# A helical minibinder against an FCD domain-containing protein

The target is an FCD domain-containing protein from Micromonosporaceae, and the binder is a minibinder of 64 residues.

Target sequence: MAGPSAKYVERAGQLTRAIDIGARVLADRPQDRNIVDFGEELKELMKRPPQTVAGLRYLESAFLTYWNEATGRHVDQFWELVAAESLPFTRRNVLADVLARGRINNAAEHEAVVDSLVGAEQEGTIAAEQAVRLSDMVGRYERRGSRG

Starting design: SKEEALDIIFSNFKKMLKKGEDKEPVKEIFEKVVKEFSKNPSEDEENLIAAFQLKFKYLIQKYQ

Predicted complex (target, then binder):
């Protein structure tokens, strides 16, 4: 019986290292124990069939959801350590992604844009013109949902 | 896609729980969703469903 592919083993190892970084960053935060436990359960899922690279991406996405949505110094530390270990995970910039595409595609993006738009404009990480475009996209997304 | 559909559903669970809605109706919807998406999944989709179930487990614990 053939084992998992070499590509799977490599990517699973990289995700495992990112999960371990998350656990270290959260070690002094007992309120975040559930995030640590979630990562440990993902490791168990990676050990059992089916072990496909495409399937692994769903586990990777699930893990990174917290680290892309949460804020604080501990989140900045997580991404700094991931980059320092040359792991292939990058911090998502939802505002940049939506601006480049010109459209909000789903509820998660809508929530992220609404939550971050005012702060991003105040901090200068987006221009006033970009903030207007994002506000228009938010309004269009909400009208599509309310008409349905 | 199935992934996009599950993301929308999960976001709705978060909204329902933040409003203080009873967990039992949310759990009932969750069970129906898992049953529907588990009808003959592909290999890759087995992990999608497992990740969804795991995310729900930890979501519901947050609102204990």
């Amino acid at each position: 019986m053939a084992g998992p592919s070499a590509k799977y083993v490599e990517r699973a190892g990289q995700l495992t290292r990112a999960i371990d970084i998350g656990a270290r960053v959260l070690a002094d935060r007992p309120q975040d124990r559930n995030i640590v436990d979630f990562g440990e359960e993902l490791k168990e899922l990676m050990k059992r069939p089916p072990q496909t690279v495409a399937g692994l991406r769903y586990l990777e996405s699930a893990f990174l959801t917290y680290w892309n949505e949460a804020t604080g110094r501990h989140v900045d530390q997580f991404w700094e350590l991931v980059a320092a270990e040359s792991l292939p995970f990058t911090r998502r910039n939802v505002l940049a992604d939506v601006l480049a595409r010109g459209r909000i595609n789903n509820a998660a993006e809508h929530e992220a844009v609404v939550d971050s738009l005012v702060g991003a404009e105040q901090e200068g990480t987006i221009a006033a013109e970009q903030a207007v475009r994002l506000s228009d996209m938010v309004g269009r997304y909400e009208r599509r949902g309310s008409r349905g | 896609s199935k992934e996009e559909a599950l993301d929308i559903i999960f976001s709705n669970f978060k909204k329902m729980l933040k409003k203080g809605e009873d967990k039992e109706p949310v759990k009932e919807i969750f069970e129906k969703v898992v049953k529907e998406f588990s009808k003959n999944p592909s290999e890759d989709e087995e992990n999608l469903i497992a990740a969804f179930q795991l995310k729900f487990k930890y979501l519901i614990q947050k609102y204990q």

All structures and binding effects here are computed predictions, and experiments might show otherwise.

The binder meets the target mainly through helix 3. At one end, its E43 and E46 rest against target P50, D44 hydrogen-bonds to target T52, and N47 to the backbone of target G55. Midway, its L48, A50 and L54 meet target Y58, L45 and F38, respectively. Farther along, its K57 and Y58 both engage target E41. From helix 1, binder E3 touches target Y58, and K14 forms salt bridges with target E69 and E111.

Each variant is made from, and compared with, the best design so far, called the working design.

## D44N and L48D

With D44N and L48D, predicted binding is much weaker. Binder D44 loses its charge beside target T52, while a carboxylate replaces the leucine against target Y58. Either could be costly, but no reliable pose emerges to distinguish them.

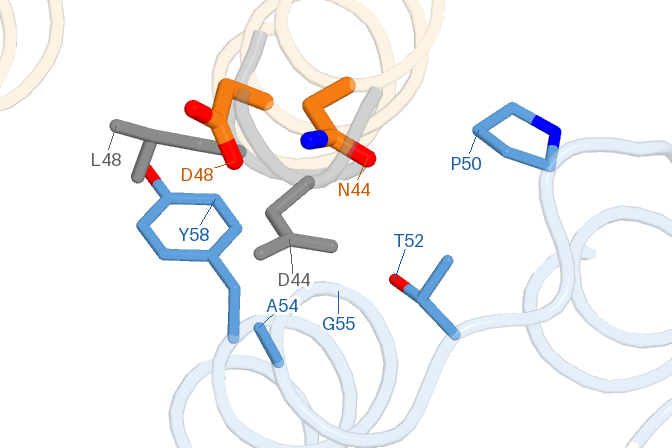
Binder D44N and L48D near target P50, T52 and Y58, with old side chains gray, new ones orange and target residues blue. Each close-up shows one of several predicted models, with close polar atoms joined by dashes; the text counts only contacts that most of the models share.

## D44L and Y58F

Predicted affinity falls sharply with D44L and Y58F. The variant cannot be placed with confidence, but leucine cannot supply the side-chain hydrogen bond to target T52, and phenylalanine lacks the hydroxyl suited to target E41.

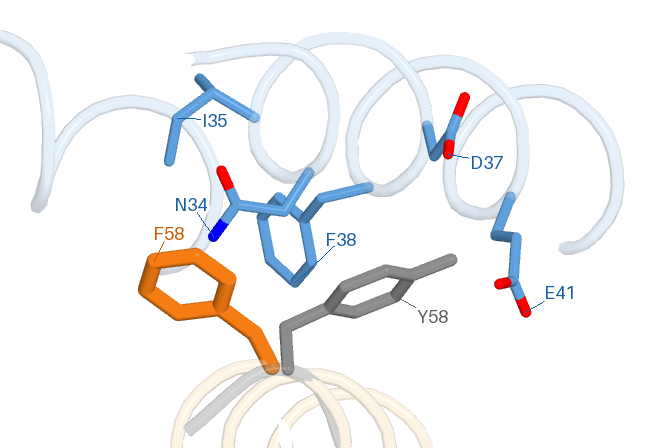
Binder Y58F, laid onto the earlier pose, beside target N34, F38 and E41.

## K14L and K55R

The pair K14L and K55R is predicted to be highly damaging. Leucine cannot bridge to target E69 and E111, and arginine brings a broader tip to where binder K55 meets target F38 and A62. Without a dependable pose, both explanations are tentative.

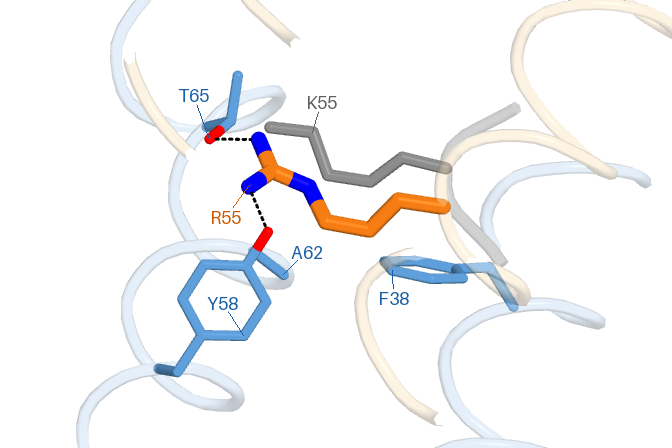
Binder K55R with target F38, Y58, A62 and T65.

## L54I and Y58M

Predicted affinity rises with L54I and Y58M, and this variant becomes the working design. Binder I54 keeps the leucine's partners, target F38, E41 and L42. Binder M58 gives up the tyrosine's contacts with target N34, D37 and E41, stays on F38, and reaches I35 and T65.

The pose shifts: binder A51 now meets target Y58, K14 lies against target E111, and K57 replaces K55 on target F38, while D44 leaves target G55. A flexible, nonpolar methionine may fit this patch better than a rigid ring, though the gain belongs to the pair.

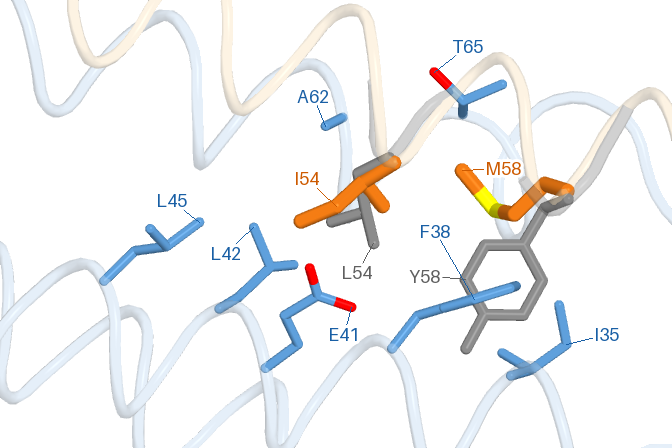
Binder L54I and Y58M among target I35, F38, L42 and T65, with the old binder laid onto the new pose.

## N47G and A51V

The variant with N47G and A51V is predicted to bind far worse. Its placement is uncertain. Glycine removes the side chain lying against target G55 and L59 and may loosen the helix, while branched valine may crowd target Y58.

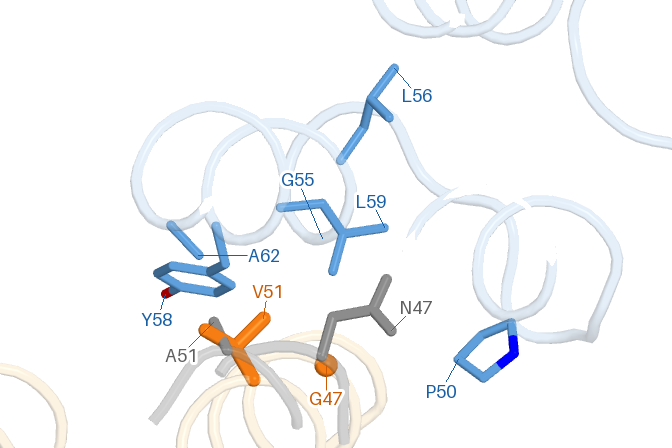
Binder N47G and A51V facing target G55, Y58 and L59.

## K14L and M58E

Combining K14L with M58E makes predicted binding much weaker. No trustworthy pose results. Binder position 14 loses the charge that pairs with target E69, and position 58 gains one beside nonpolar target I35 and F38, both plausible penalties.

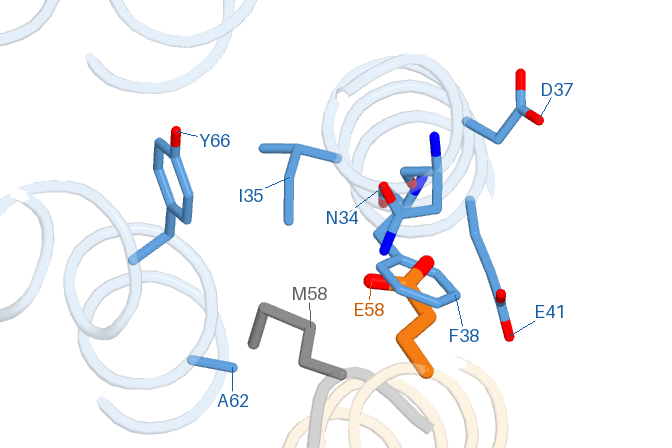
Binder M58E, laid onto the earlier pose, near target I35, D37, F38 and E41.

## E3Q and A51K

Predicted affinity is far lower with E3Q and A51K. Both original residues touch target Y58. Glutamine roughly preserves glutamate's shape, whereas lysine may be too long for alanine's place, although the modelled complex is too uncertain to confirm this.

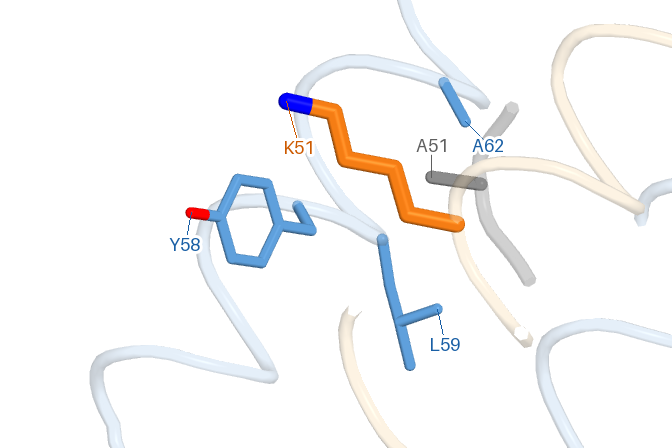
Binder A51K beside target Y58, L59 and A62.

## K14H and E43V

With K14H and E43V, predicted binding is weaker. Binder H14 only grazes target E111 and D115, and the salt bridge to target E69 is gone, perhaps because histidine is shorter and mostly neutral. Binder V43 keeps target P50 but loses T52, and binder Q61 loses a contact with target F38.

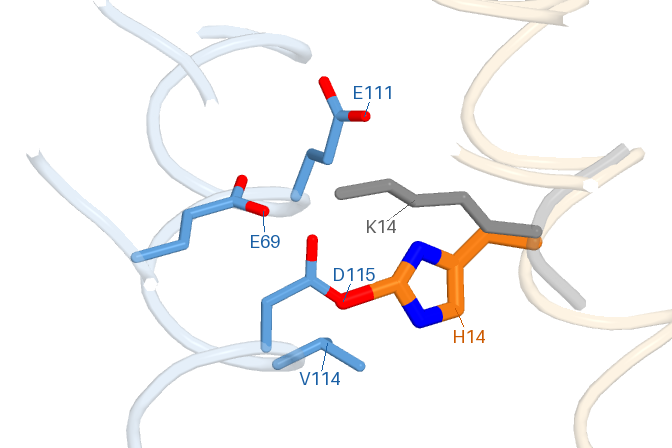
Binder K14H near target E69, E111 and D115.

## I54E and K57A

Together, I54E and K57A are predicted to be severely damaging. No convincing pose is found. Glutamate would bring charge against target F38 and L42, close to acidic E41, just as alanine removes the binder's salt bridge to that residue.

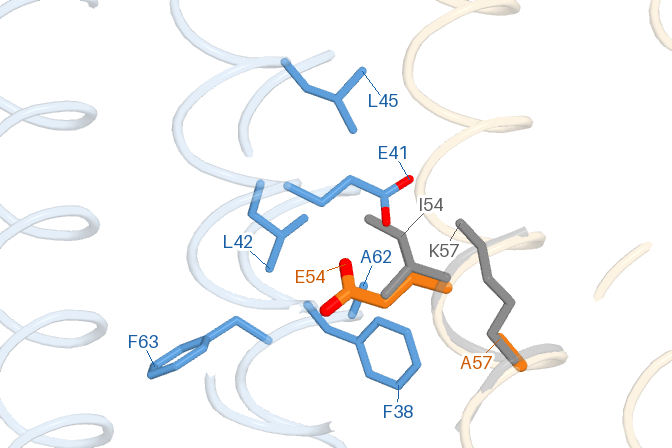
Binder I54E and K57A, laid onto the earlier pose, with target F38, E41 and L42.

## K14Y and K15M

Predicted affinity falls with K14Y and K15M. Neither new residue holds a lasting contact with the target. Binder K15 only brushes target H110 beforehand, so losing the bridge from K14 to target E69 seems the likelier cause.

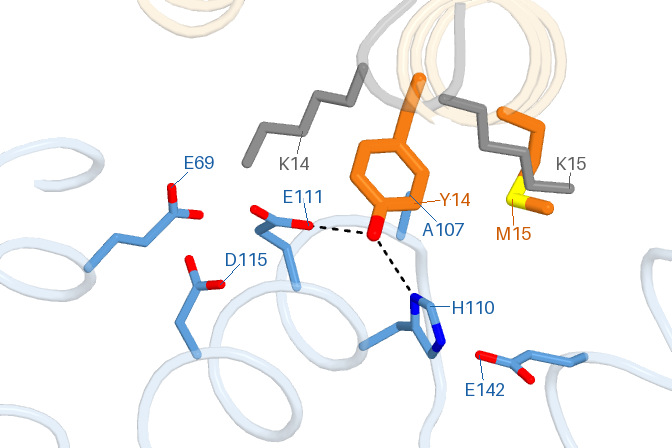
Binder K14Y and K15M near target E69, H110 and E111.

## E3R and E43R

The charge reversals E3R and E43R leave predicted binding much weaker. Binder R3 still meets target Y58, and R43 still meets target P50, though no longer T52. So small a change in contacts does not explain the loss.

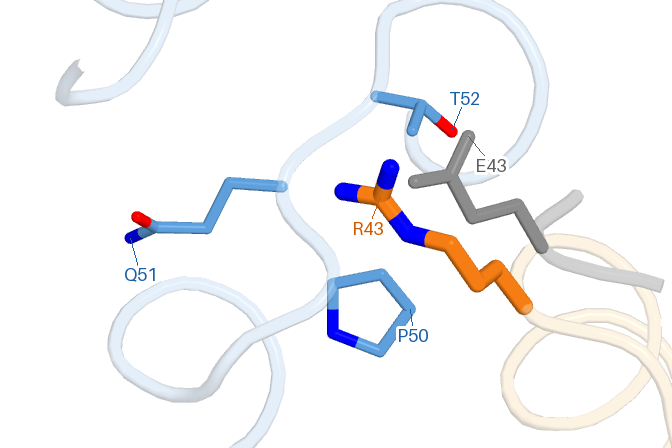
Binder E43R beside target P50, Q51 and T52.

## E43D and E46V

The variant carrying E43D and E46V is predicted to bind better and becomes the working design. Binder D43 keeps target P50 while letting go of T52. Where binder E46 only skims target P49 and P50, V46 settles against P50. A nonpolar side chain on the proline ring may account for the gain, but neither mutation is tested alone.

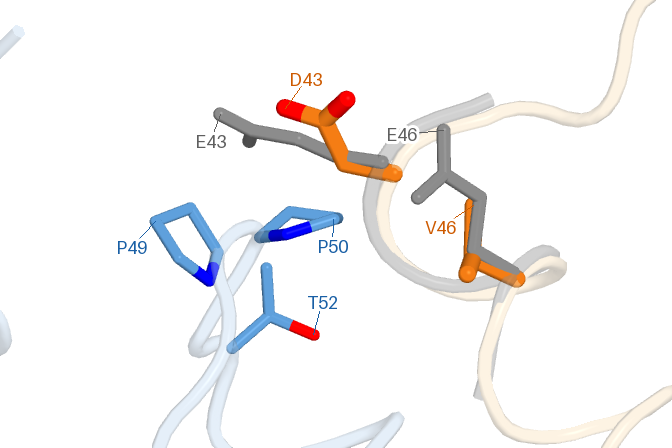
Binder E43D and E46V with target P49, P50 and T52.

## D7A and M58F

Predicted affinity drops steeply with D7A and M58F. Binder position 7 makes only glancing contacts before and after. Binder F58 meets target N34 and F38, as the original tyrosine does, and misses I35 and T65, suggesting that a ring cannot follow methionine's path. Elsewhere, binder K18 loses a salt bridge to target D115, and K14 and Q61 no longer nestle against target E111 and N34, respectively.

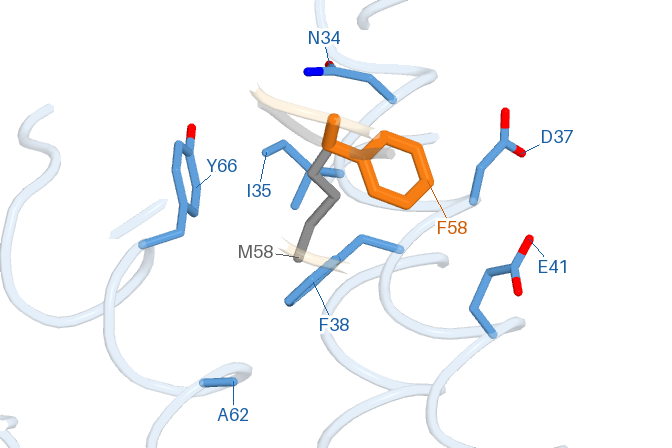
Binder M58F among target N34, I35 and F38.

## L48V and I54E

With L48V and I54E, predicted binding is far weaker. The binder's position is unresolved. Valine shortens the reach toward target Y58, and glutamate again seems ill suited to target F38 and L42, even with binder K57 retained.

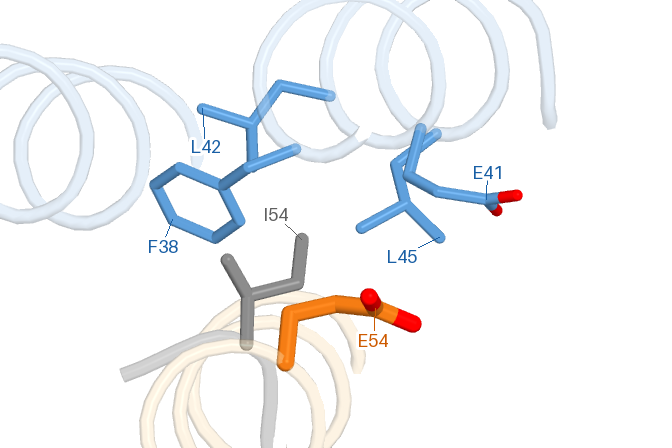
Binder I54E facing target F38, E41, L42 and L45.

## D44G and M58N

The mutations D44G and M58N are predicted to be very damaging. Glycine has no side chain to offer target T52, and asparagine is probably too short and polar to replace methionine against target I35, F38 and T65. No credible pose is available to check this.

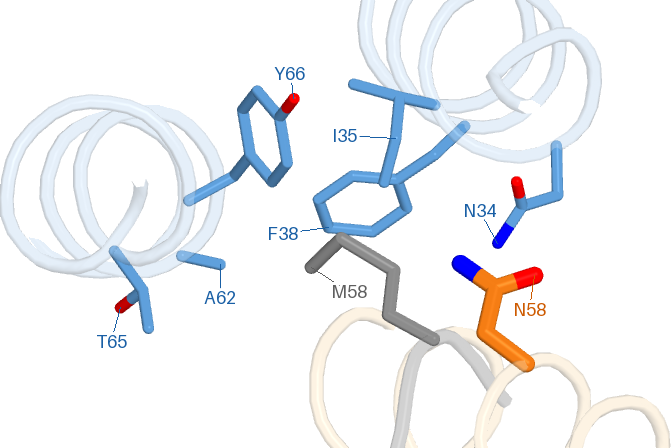
Binder M58N near target I35, F38 and T65.

## D7T and K57R

Predicted affinity is essentially unchanged by D7T and K57R, and neither is carried forward. Binder R57 preserves both the contact with target F38 and the salt bridge to E41, so either long cation appears to serve. Binder T7 loses only faint contacts with target N106 and A107.

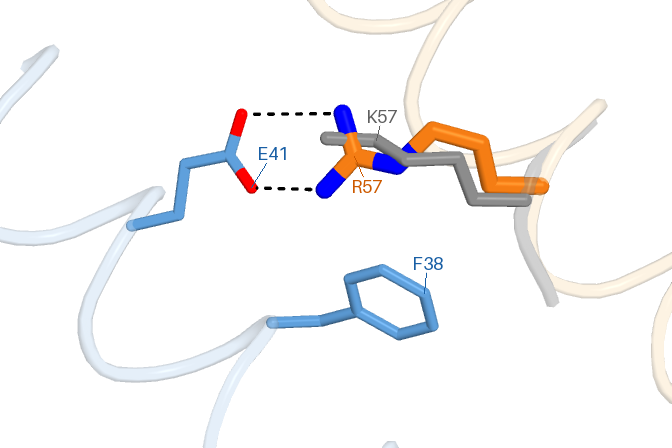
Binder K57R with target F38 and E41.

## E3F and D44G

The variant with E3F and D44G is predicted to bind much worse. Binder F3 stays against target Y58 but lacks the hydrogen bond that E3 makes to it in the working design. Binder G44 loses the hydrogen bond to target T52 and makes only fleeting contacts. These polar links may help position the binder.

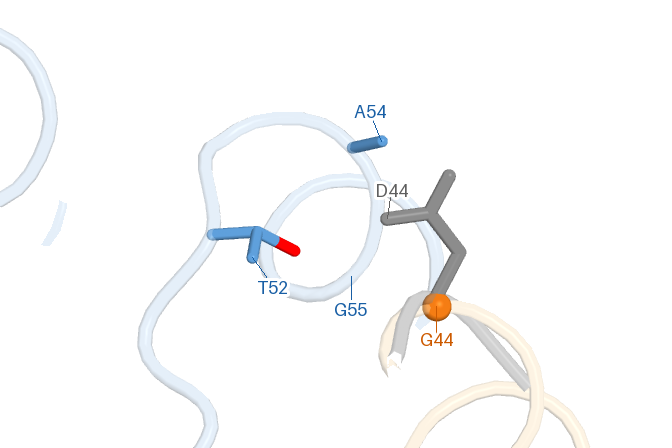
Binder D44G beside target T52, A54 and G55.

## K14E and I54W

Predicted affinity is much lower with K14E and I54W. Binder E14 loses the bridges to target E69 and E111, which probably repel it. Binder W54 keeps target F38 but trades E41 and L42 for I35 and A62. The pose shifts, possibly to accommodate the large ring: binder M58 gains target N34, but K18, A50 and K57 part from target D115, L45 and F38, respectively.

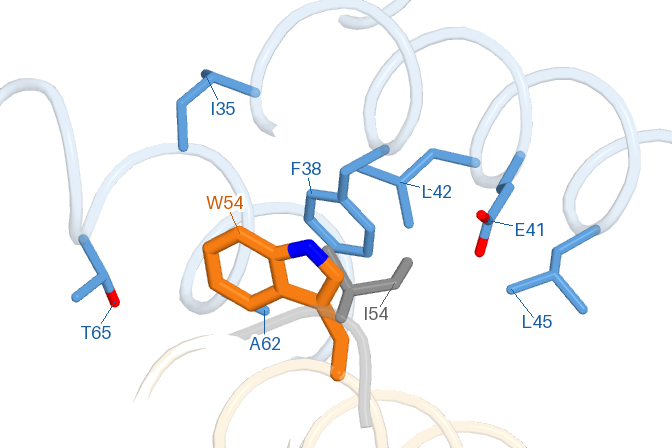
Binder I54W among target I35, F38, L42 and A62.

## The final design

The best design carries E43D, E46V, L54I and Y58M, and its predicted binding is much stronger than that of the starting design, with a confidently modelled interface.

Final sequence: SKEEALDIIFSNFKKMLKKGEDKEPVKEIFEKVVKEFSKNPSDDEVNLIAAFQIKFKMLIQKYQ

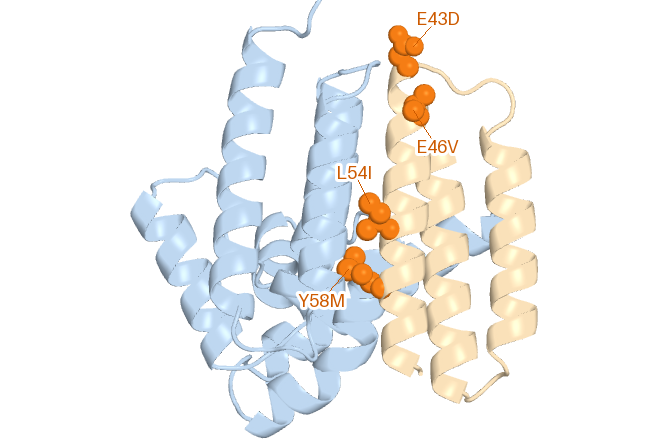
The final complex, with the target pale blue, the binder pale orange and side chains that differ from the start as orange spheres.

## What this target wants from a binder

The predictions favor a nonpolar center around target F38, with a medium-sized aliphatic residue at binder position 54 and a flexible methionine at 58 reaching target I35 and T65. Binder N47, L48, A50 and A51 extend this face across target L59, Y58 and L45, and the D43 and V46 pair suits target P50.

Around that center, they favor matched polar groups: lysine or arginine at binder 57 for target E41, lysines at binder 14 and 18 for the target's acidic E69, E111 and D115, and hydrogen bonds from binder E3, D44 and Q61 to target Y58, T52 and N34, respectively.

Because the mutations come in pairs, single-position preferences remain inferences. On the binder, the predictions argue against removing the positive charge at 14, replacing D44, placing arginines at 3 and 43, enlarging A51, shortening N47 or L48, or putting an acidic or aromatic side chain at 54 or 58.